Student: The target is the immunity protein Imm1 from Streptomyces.

Target sequence: MSTASEVRSLSVCARWHDGLVADLERIAAEITAYVRALDESTTLRHHFRHADEEGGLWYIEAVPDRGELTVIKQAELTSAGQLHRYSWEHLEDEHGGLTDRAIDPEEDPLEAIPVEEFQRVWTR

Starting minibinder: RRRRRPSRRLRRLTELFLRSLPRLARFARESDDPEEVRAVARAIRDFFGEAFEKYYQKGERFYQ

Predicted starting complex, target first:
Amino acid sequence: MSTASEVRSLSVCARWHDGLVADLERIAAEITAYVRALDESTTLRHHFRHADEEGGLWYIEAVPDRGELTVIKQAELTSAGQLHRYSWEHLEDEHGGLTDRAIDPEEDPLEAIPVEEFQRVWTR
Amino acid sequence: RRRRRPSRRLRRLTELFLRSLPRLARFARESDDPEEVRAVARAIRDFFGEAFEKYYQKGERFYQ
């Protein structure tokens, strides 16, 4: 193994990695723009709560979008009491991120809640 | 009832990954140094593990 070979392989792998990171950031920007447009253009909103298997609670705000319900705000309250919030302003972090799967109230284990219950969590 | 579409982030990550591989594979295929090939393999493994853990984050799969 030569030093030149080592430098060459590190350079190729770093450029590959950096290109992927840049592409991921572009995708995040596209998602941000899409969800922001829904947030700014939609008046009809639905709110749900879900208890996960680990004792955490999930709160979502969803809007009609192309015949489905798309999540535009998501709050995750862990069993330890930590709160993580996701929206077009903050798509993801080391704790999670805004889901981009459509939801179905008839199939998903979601309980409909009033906006006031959602807002109490969202604004903590 | 039919399941909803897969996560957009996962689908896009998969597409990006697949599109990026030919350049890296060419480097590895043209190398006559086993350590360069091994470095490529490590880079792929490390990125895949890191990126997929981020996009398969705790809890998200439970709400499909």
């Amino acid at each position: 193994m030569s030093t030149a070979s080592e430098v060459r392989s590190l350079s190729v792998c770093a450029r590959w990695h950096d290109g992927l990171v840049a592409d991921l950031e572009r995708i995040a920007a596209e998602i941000t723009a899409y969800v922001r447009a829904l947030d700014e253009s939609t008046t009809l909103r639905h709110h749900f709560r879900h208890a996960d298997e680990e004792g955490g609670l999930w709160y979502i705000e969803a809007v009609p979008d192309r015949g489905e319900l798309t999540v535009i705000k998501q709050a995750e309250l862990t069993s330890a009491g930590q709160l993580h919030r996701y929206s077009w302003e903050h798509l993801e972090d080391e704790h999670g991120g805004l889901t981009d799967r459509a939801i179905d109230p008839e199939e998903d284990p979601l309980e409909a809640i009033p906006v006031e219950e959602f807002q109490r969590v969202w604004t903590r | 009832r039919r399941r909803r579409r897969p996560s957009r982030r996962l689908r896009r990550l998969t597409e990006l990954f697949l599109r990026s591989l030919p350049r890296l594979a060419r480097f590895a295929r043209e190398s006559d140094d086993p350590e360069e090939v091994r470095a490529v393999a490590r880079a792929i493994r490390d990125f895949f593990g890191e990126a997929f853990e981020k996009y398969y984050q705790k809890g998200e799969r439970f709400y499909q």

All structures and binding outcomes here are computed predictions, not measurements.

What does Ala43Val, in the binder's second helix, do in the first round?

Tutor: Predicted binding is weaker. Valine adds bulk and suits helices less than alanine does, but neither version has a reliable placement on the target, so contacts cannot explain the loss.

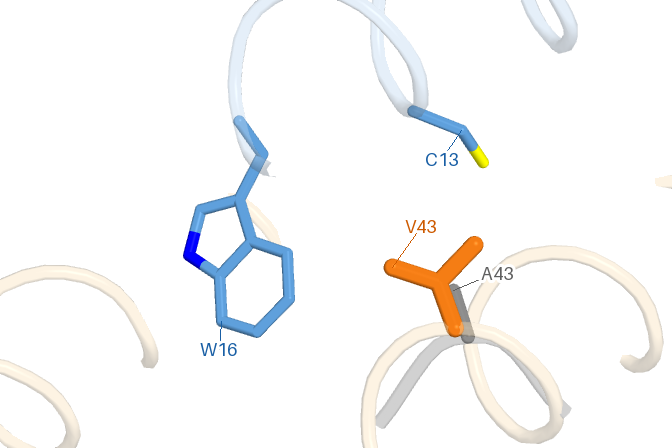
Ala43Val, with the old side chain gray, the new one orange, and target Cys13 and Trp16 blue. Only one of the repeated predictions is pictured each time, with dashes for its possible hydrogen bonds; only those that persist from model to model count as bonds in the text.

Student: What about Arg3Glu in the opening loop, with Lys54Tyr in the second helix?

Tutor: The pair ranks lower than the start. Both swaps remove positive charge, but their effects cannot be separated, and the binding geometry remains uncertain.

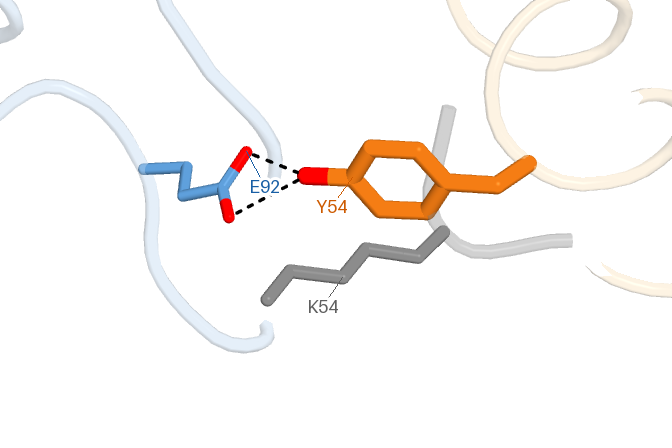
Lys54Tyr with target Glu92.

Student: And Phe27Leu, in the first helix?

Tutor: The predicted effect is negative. An aromatic ring gives way to a smaller hydrophobic group, with no dependable model of what either touches.

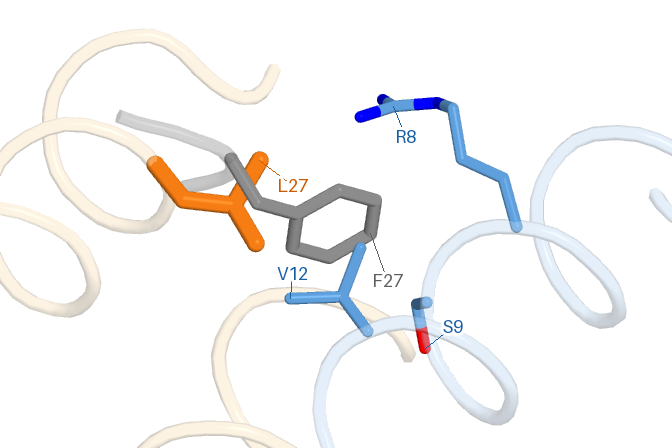
Phe27Leu with target Arg8, Ser9 and Val12.

Student: Suppose Phe27Glu comes with Ala39Gly in the second helix?

Tutor: That design is expected to be a weaker binder. Charging a hydrophobic position could hurt, as could loosening a helix with glycine, but the complex is too uncertain to tell.

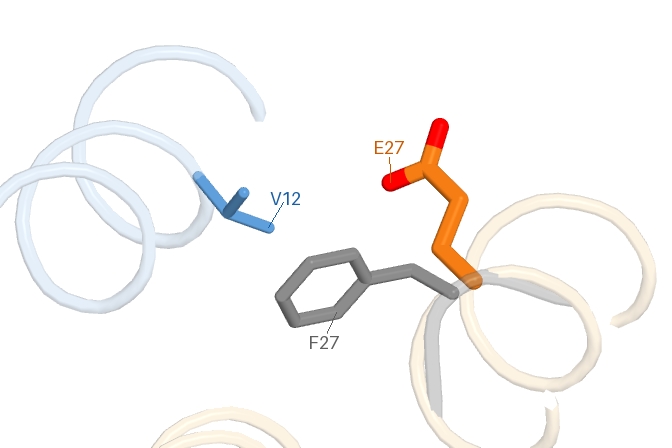
Phe27Glu with target Val12, the old binder overlaid on the new pose.

Student: How does Phe47Lys fare in the second helix?

Tutor: It ranks about level with the start, which remains the running best. With either the ring or the charged chain, the binder finds no convincing site.

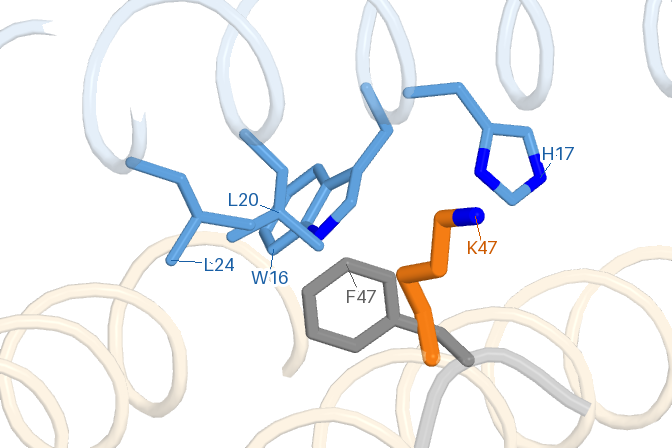
Phe47Lys with target Trp16, His17, Leu20 and Leu24.

Student: What of Lys54Ser and Phe62Arg, both in that helix?

Tutor: Together they weaken predicted binding. A positive charge moves toward the helix's end and a ring disappears, but there are no trustworthy contacts to interpret.

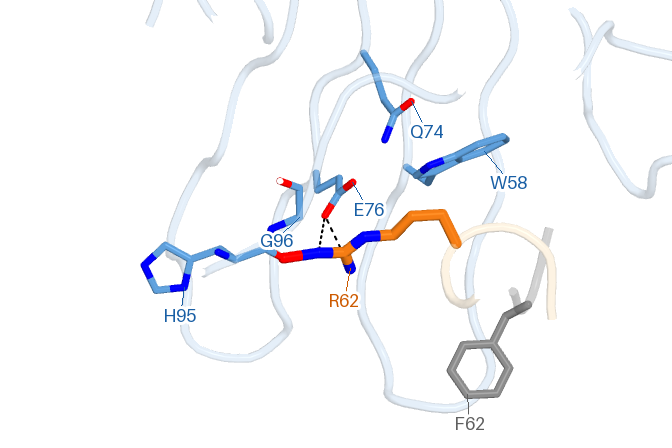
Phe62Arg with target Trp58, Glu76 and His95, the old binder overlaid on the new pose.

Student: And Arg9Met in the first helix, with Tyr63Phe in the second?

Tutor: This design ranks far higher and becomes the running best, now with a well-defined placement. Met9 lies against target Leu24, Ile27 and Ile31, while its backbone hydrogen-bonds to Asp100. Phe63 rests against target Thr99, Arg101, Ile103 and Asp108. Methionine plausibly suits that hydrophobic helix face better than charged arginine, and phenylalanine has no hydroxyl to bury. The credit belongs to the pair, and both carry forward.

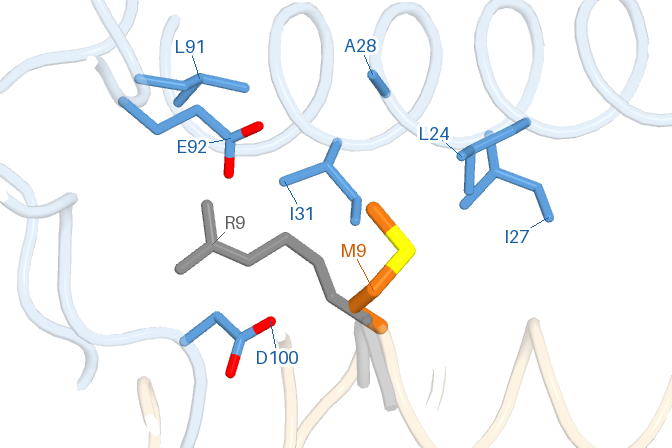
Arg9Met with target Leu24, Ile27, Ile31 and Asp100.

Student: Building on that, what does Leu24Met do in the binder's first helix?

Tutor: Predicted binding is essentially unchanged, so the swap is not kept. Both side chains only graze target Trp16, suggesting a peripheral position.

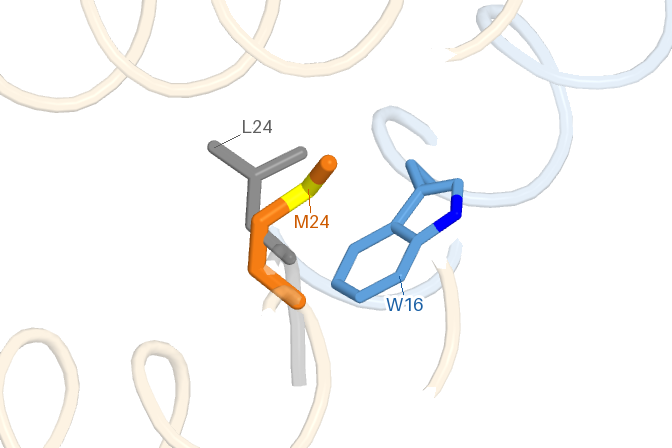
Binder Leu24Met with target Trp16.

Student: What about Phe48Tyr, in the second helix?

Tutor: Predicted binding is much weaker. Phe48 sits against target Leu20, whereas tyrosine holds no lasting contact, and binder Leu16 loses touch with Leu20 too. The added hydroxyl may be hard to accommodate in these nonpolar surroundings.

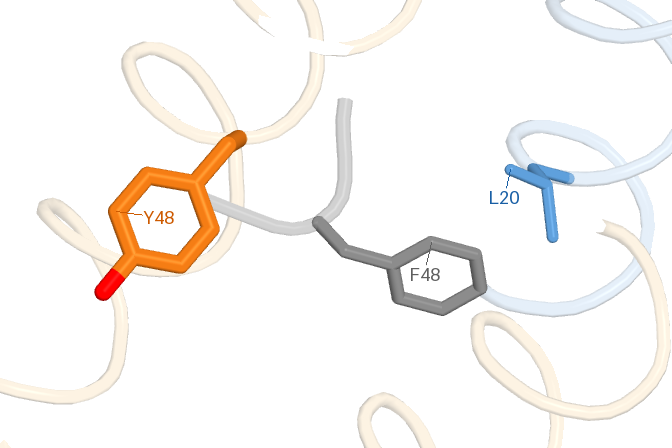
Phe48Tyr with target Leu20.

Student: And Leu16Phe, in the first helix?

Tutor: It ranks far lower. Leucine meets target Leu20 and Asp23, and the ring reaches Trp16 and Gly19 as well. Elsewhere, however, binder Tyr55 loses its packing against target Glu92, and binder Phe62 leaves Ile103. The extra bulk may shift the binder, spoiling its overall fit.

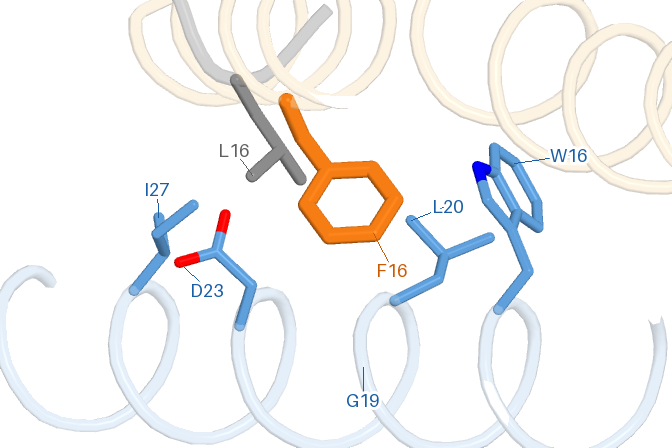
Leu16Phe with target Trp16, Gly19, Leu20 and Asp23.

Student: What happens when Arg23Glu reverses a charge in the same helix?

Tutor: The ranking hardly moves, and arginine stays. Either residue leans on target Trp16, so the carbon portion of the side chain may matter more than its charge.

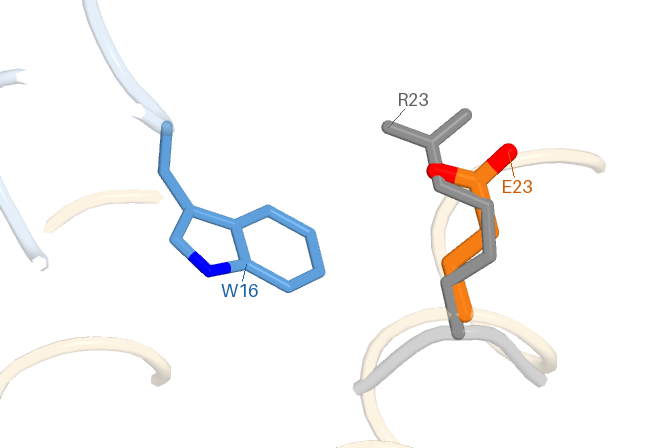
Arg23Glu with target Trp16.

Student: How about Arg4Lys in the opening loop, with Arg8Ala in the first helix?

Tutor: The predicted effect is strongly negative. Arg4 forms a salt bridge with target Asp108, while lysine merely brushes Arg101. Binder Arg8 contacts target Tyr34 and hydrogen-bonds to Asp100. Alanine instead touches Ile31 and Asp100, with its backbone bonding to Leu98. Salt bridges from binder Arg2 and Glu60 also vanish. These lost polar links may explain the drop, though neither swap is tested alone.

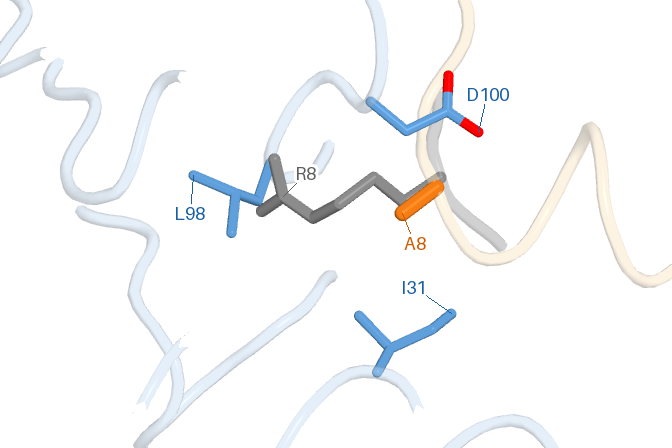
Binder Arg8Ala with target Ile31, Leu98 and Asp100, the old binder overlaid on the new pose.

Student: Back at binder position 24, what does Leu24Phe give?

Tutor: There is no appreciable change in predicted binding, so leucine stays. Like leucine and methionine, the ring only skims target Trp16.

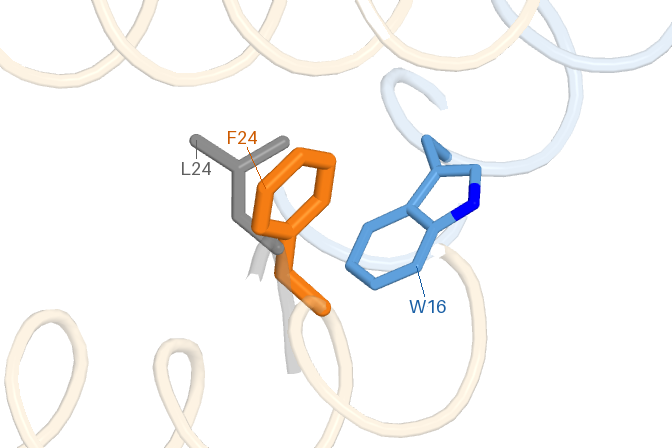
Binder Leu24Phe with target Trp16.

Student: And Phe47Arg, in the second helix?

Tutor: This is expected to be a much weaker binder. Phe47 covers target Leu20, Val21 and Leu24, and arginine abandons that hydrophobic patch for His17. Lysine was probably tolerated here earlier because the starting design had no settled interface to lose.

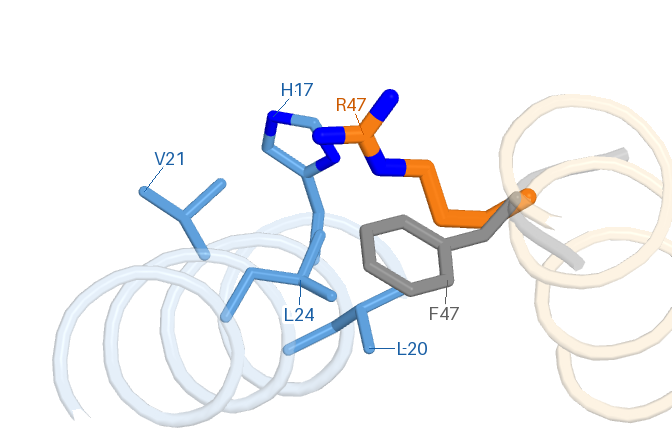
Phe47Arg with target His17, Leu20, Val21 and Leu24.

Student: What about a round pairing Arg8Lys with Val40Glu, one in each binder helix?

Tutor: It ranks far below the running best. Lysine keeps target Tyr34 and the backbone-to-backbone bond with Asp100, and adds Ile31, but loses arginine's other Asp100 contacts. Val40 nestles against target Val12 and Trp16, while glutamate meets Cys13 and Trp16. A charge on that nonpolar surface could be costly, but either swap may contribute.

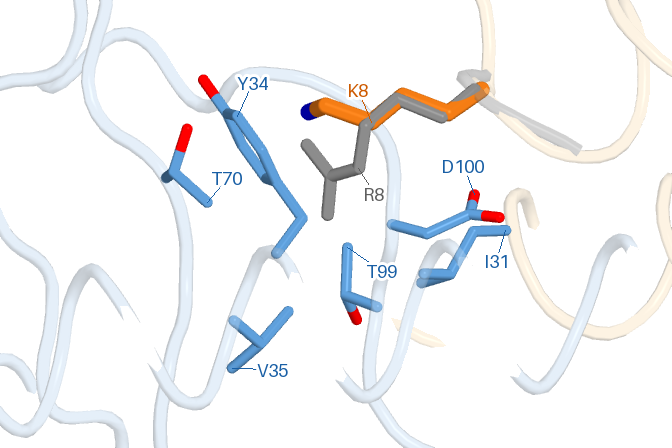
Binder Arg8Lys with target Ile31, Tyr34 and Asp100.

Student: What does Lys58Ile do in the second helix?

Tutor: Predicted binding is stronger, making this the running best. Lysine forms a salt bridge with target Glu92 and touches Gly97. Isoleucine gives up the bridge but covers both Gly96 and Gly97, and binder Gly59 gains a backbone hydrogen bond to target Thr99. Glycines leave a loop's backbone exposed, which may favor a branched hydrophobic group lying close against it.

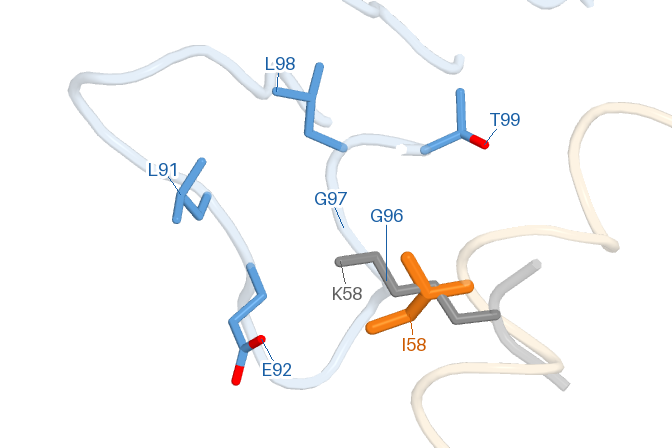
Lys58Ile with target Glu92, Gly96, Gly97 and Thr99.

Student: And Ile58Ser at the same position?

Tutor: It ranks much lower, so isoleucine stays. Serine loses target Gly96 and scarcely reaches Gly97, while binder Arg5 loses its links to target Asp65 and Thr70. Serine seems too small to supply isoleucine's packing, and it cannot form lysine's salt bridge.

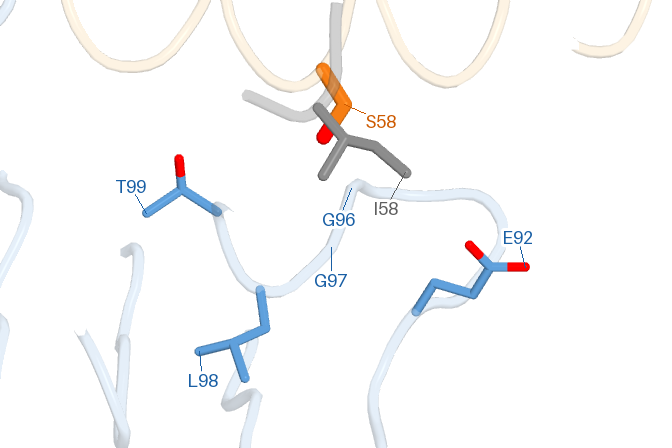
Ile58Ser with target Glu92, Gly96 and Gly97.

Student: How do Glu36Tyr in the second helix and Gln64Tyr at the binder's tail fare?

Tutor: Their predicted effect is negative. Glu36 forms a salt bridge with target Arg8 and touches Val12. Tyrosine instead hydrogen-bonds to that arginine and lies against it and Ser9. Position 64 only brushes the target near His50 either way, so the lost charge pair is the likelier cause, though it is not isolated.

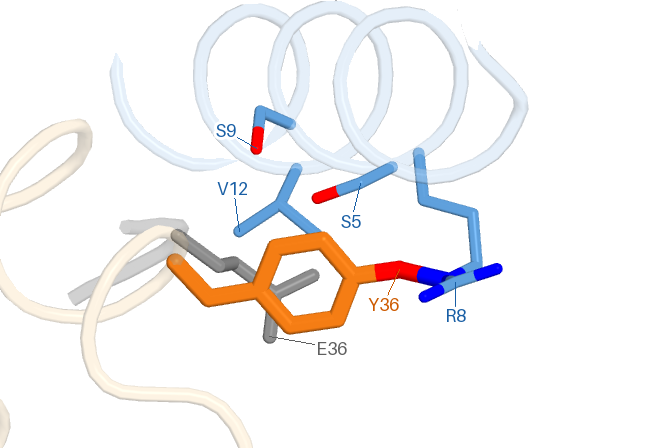
Glu36Tyr with target Arg8, Ser9 and Val12.

Student: And binder Arg8Leu with Gln64Ser?

Tutor: Predicted binding is about the same, and neither swap is kept. Arginine touches target Tyr34 but sits near the like-charged Arg66. Leucine meets Ile31 and makes a backbone hydrogen bond to Asp100, perhaps an even trade. Position 64 remains on the fringe.

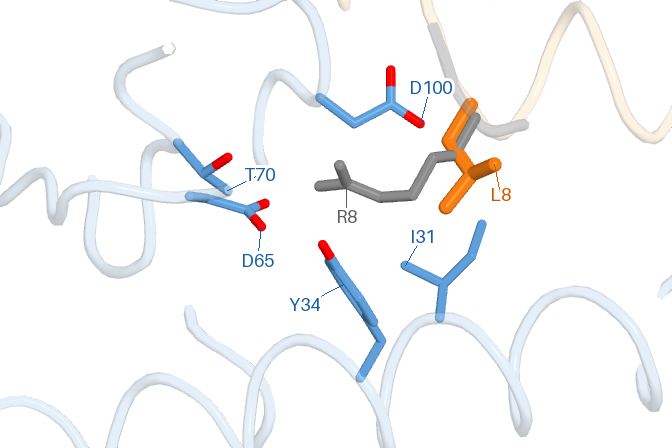
Binder Arg8Leu with target Ile31, Tyr34 and Asp100.

Student: Which design is best overall?

Tutor: The one carrying Arg9Met, Tyr63Phe and Lys58Ile. It is expected to be a far stronger binder than the start, and its interface is modelled with confidence.

Final sequence: RRRRRPSRMLRRLTELFLRSLPRLARFARESDDPEEVRAVARAIRDFFGEAFEKYYQIGERFFQ

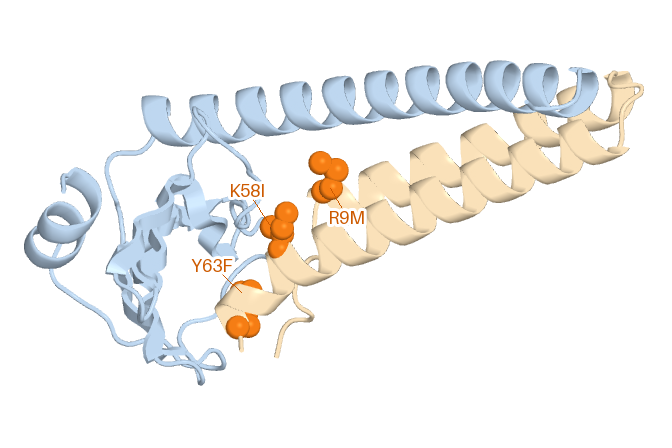
The final complex, with the target pale blue, the binder pale orange, and side chains that differ from the start as orange spheres.

Student: So what does this target want from a binder?

Tutor: The predictions favor hydrophobic coverage of the target helix from Val12 to Ile31. Binder Met9 meets its Leu24, Ile27 and Ile31. Binder Leu16, Phe47 and Phe48 gather around its Leu20, and binder Phe27, Val40 and Ile44 around its Trp16. Against the target's loops, they favor nonpolar binder residues too, with Ile58 on the glycines and Phe63 beside Ile103.

Complementary charges border this surface in the model. Binder Arg4 pairs with target Asp108, Arg5 with Asp65 and Glu68, Glu36 with Arg8, and Glu60 with Arg101. Binder positions 23 and 24 look tolerant, and position 8 appears to accept leucine.

The predictions argue against a bulky ring at binder position 16, arginine at 47, an added hydroxyl at 48 and a small polar residue at 58. With less certainty, since the evidence comes from paired swaps, they also favor keeping position 40 nonpolar and preserving the salt bridges at 4 and 36.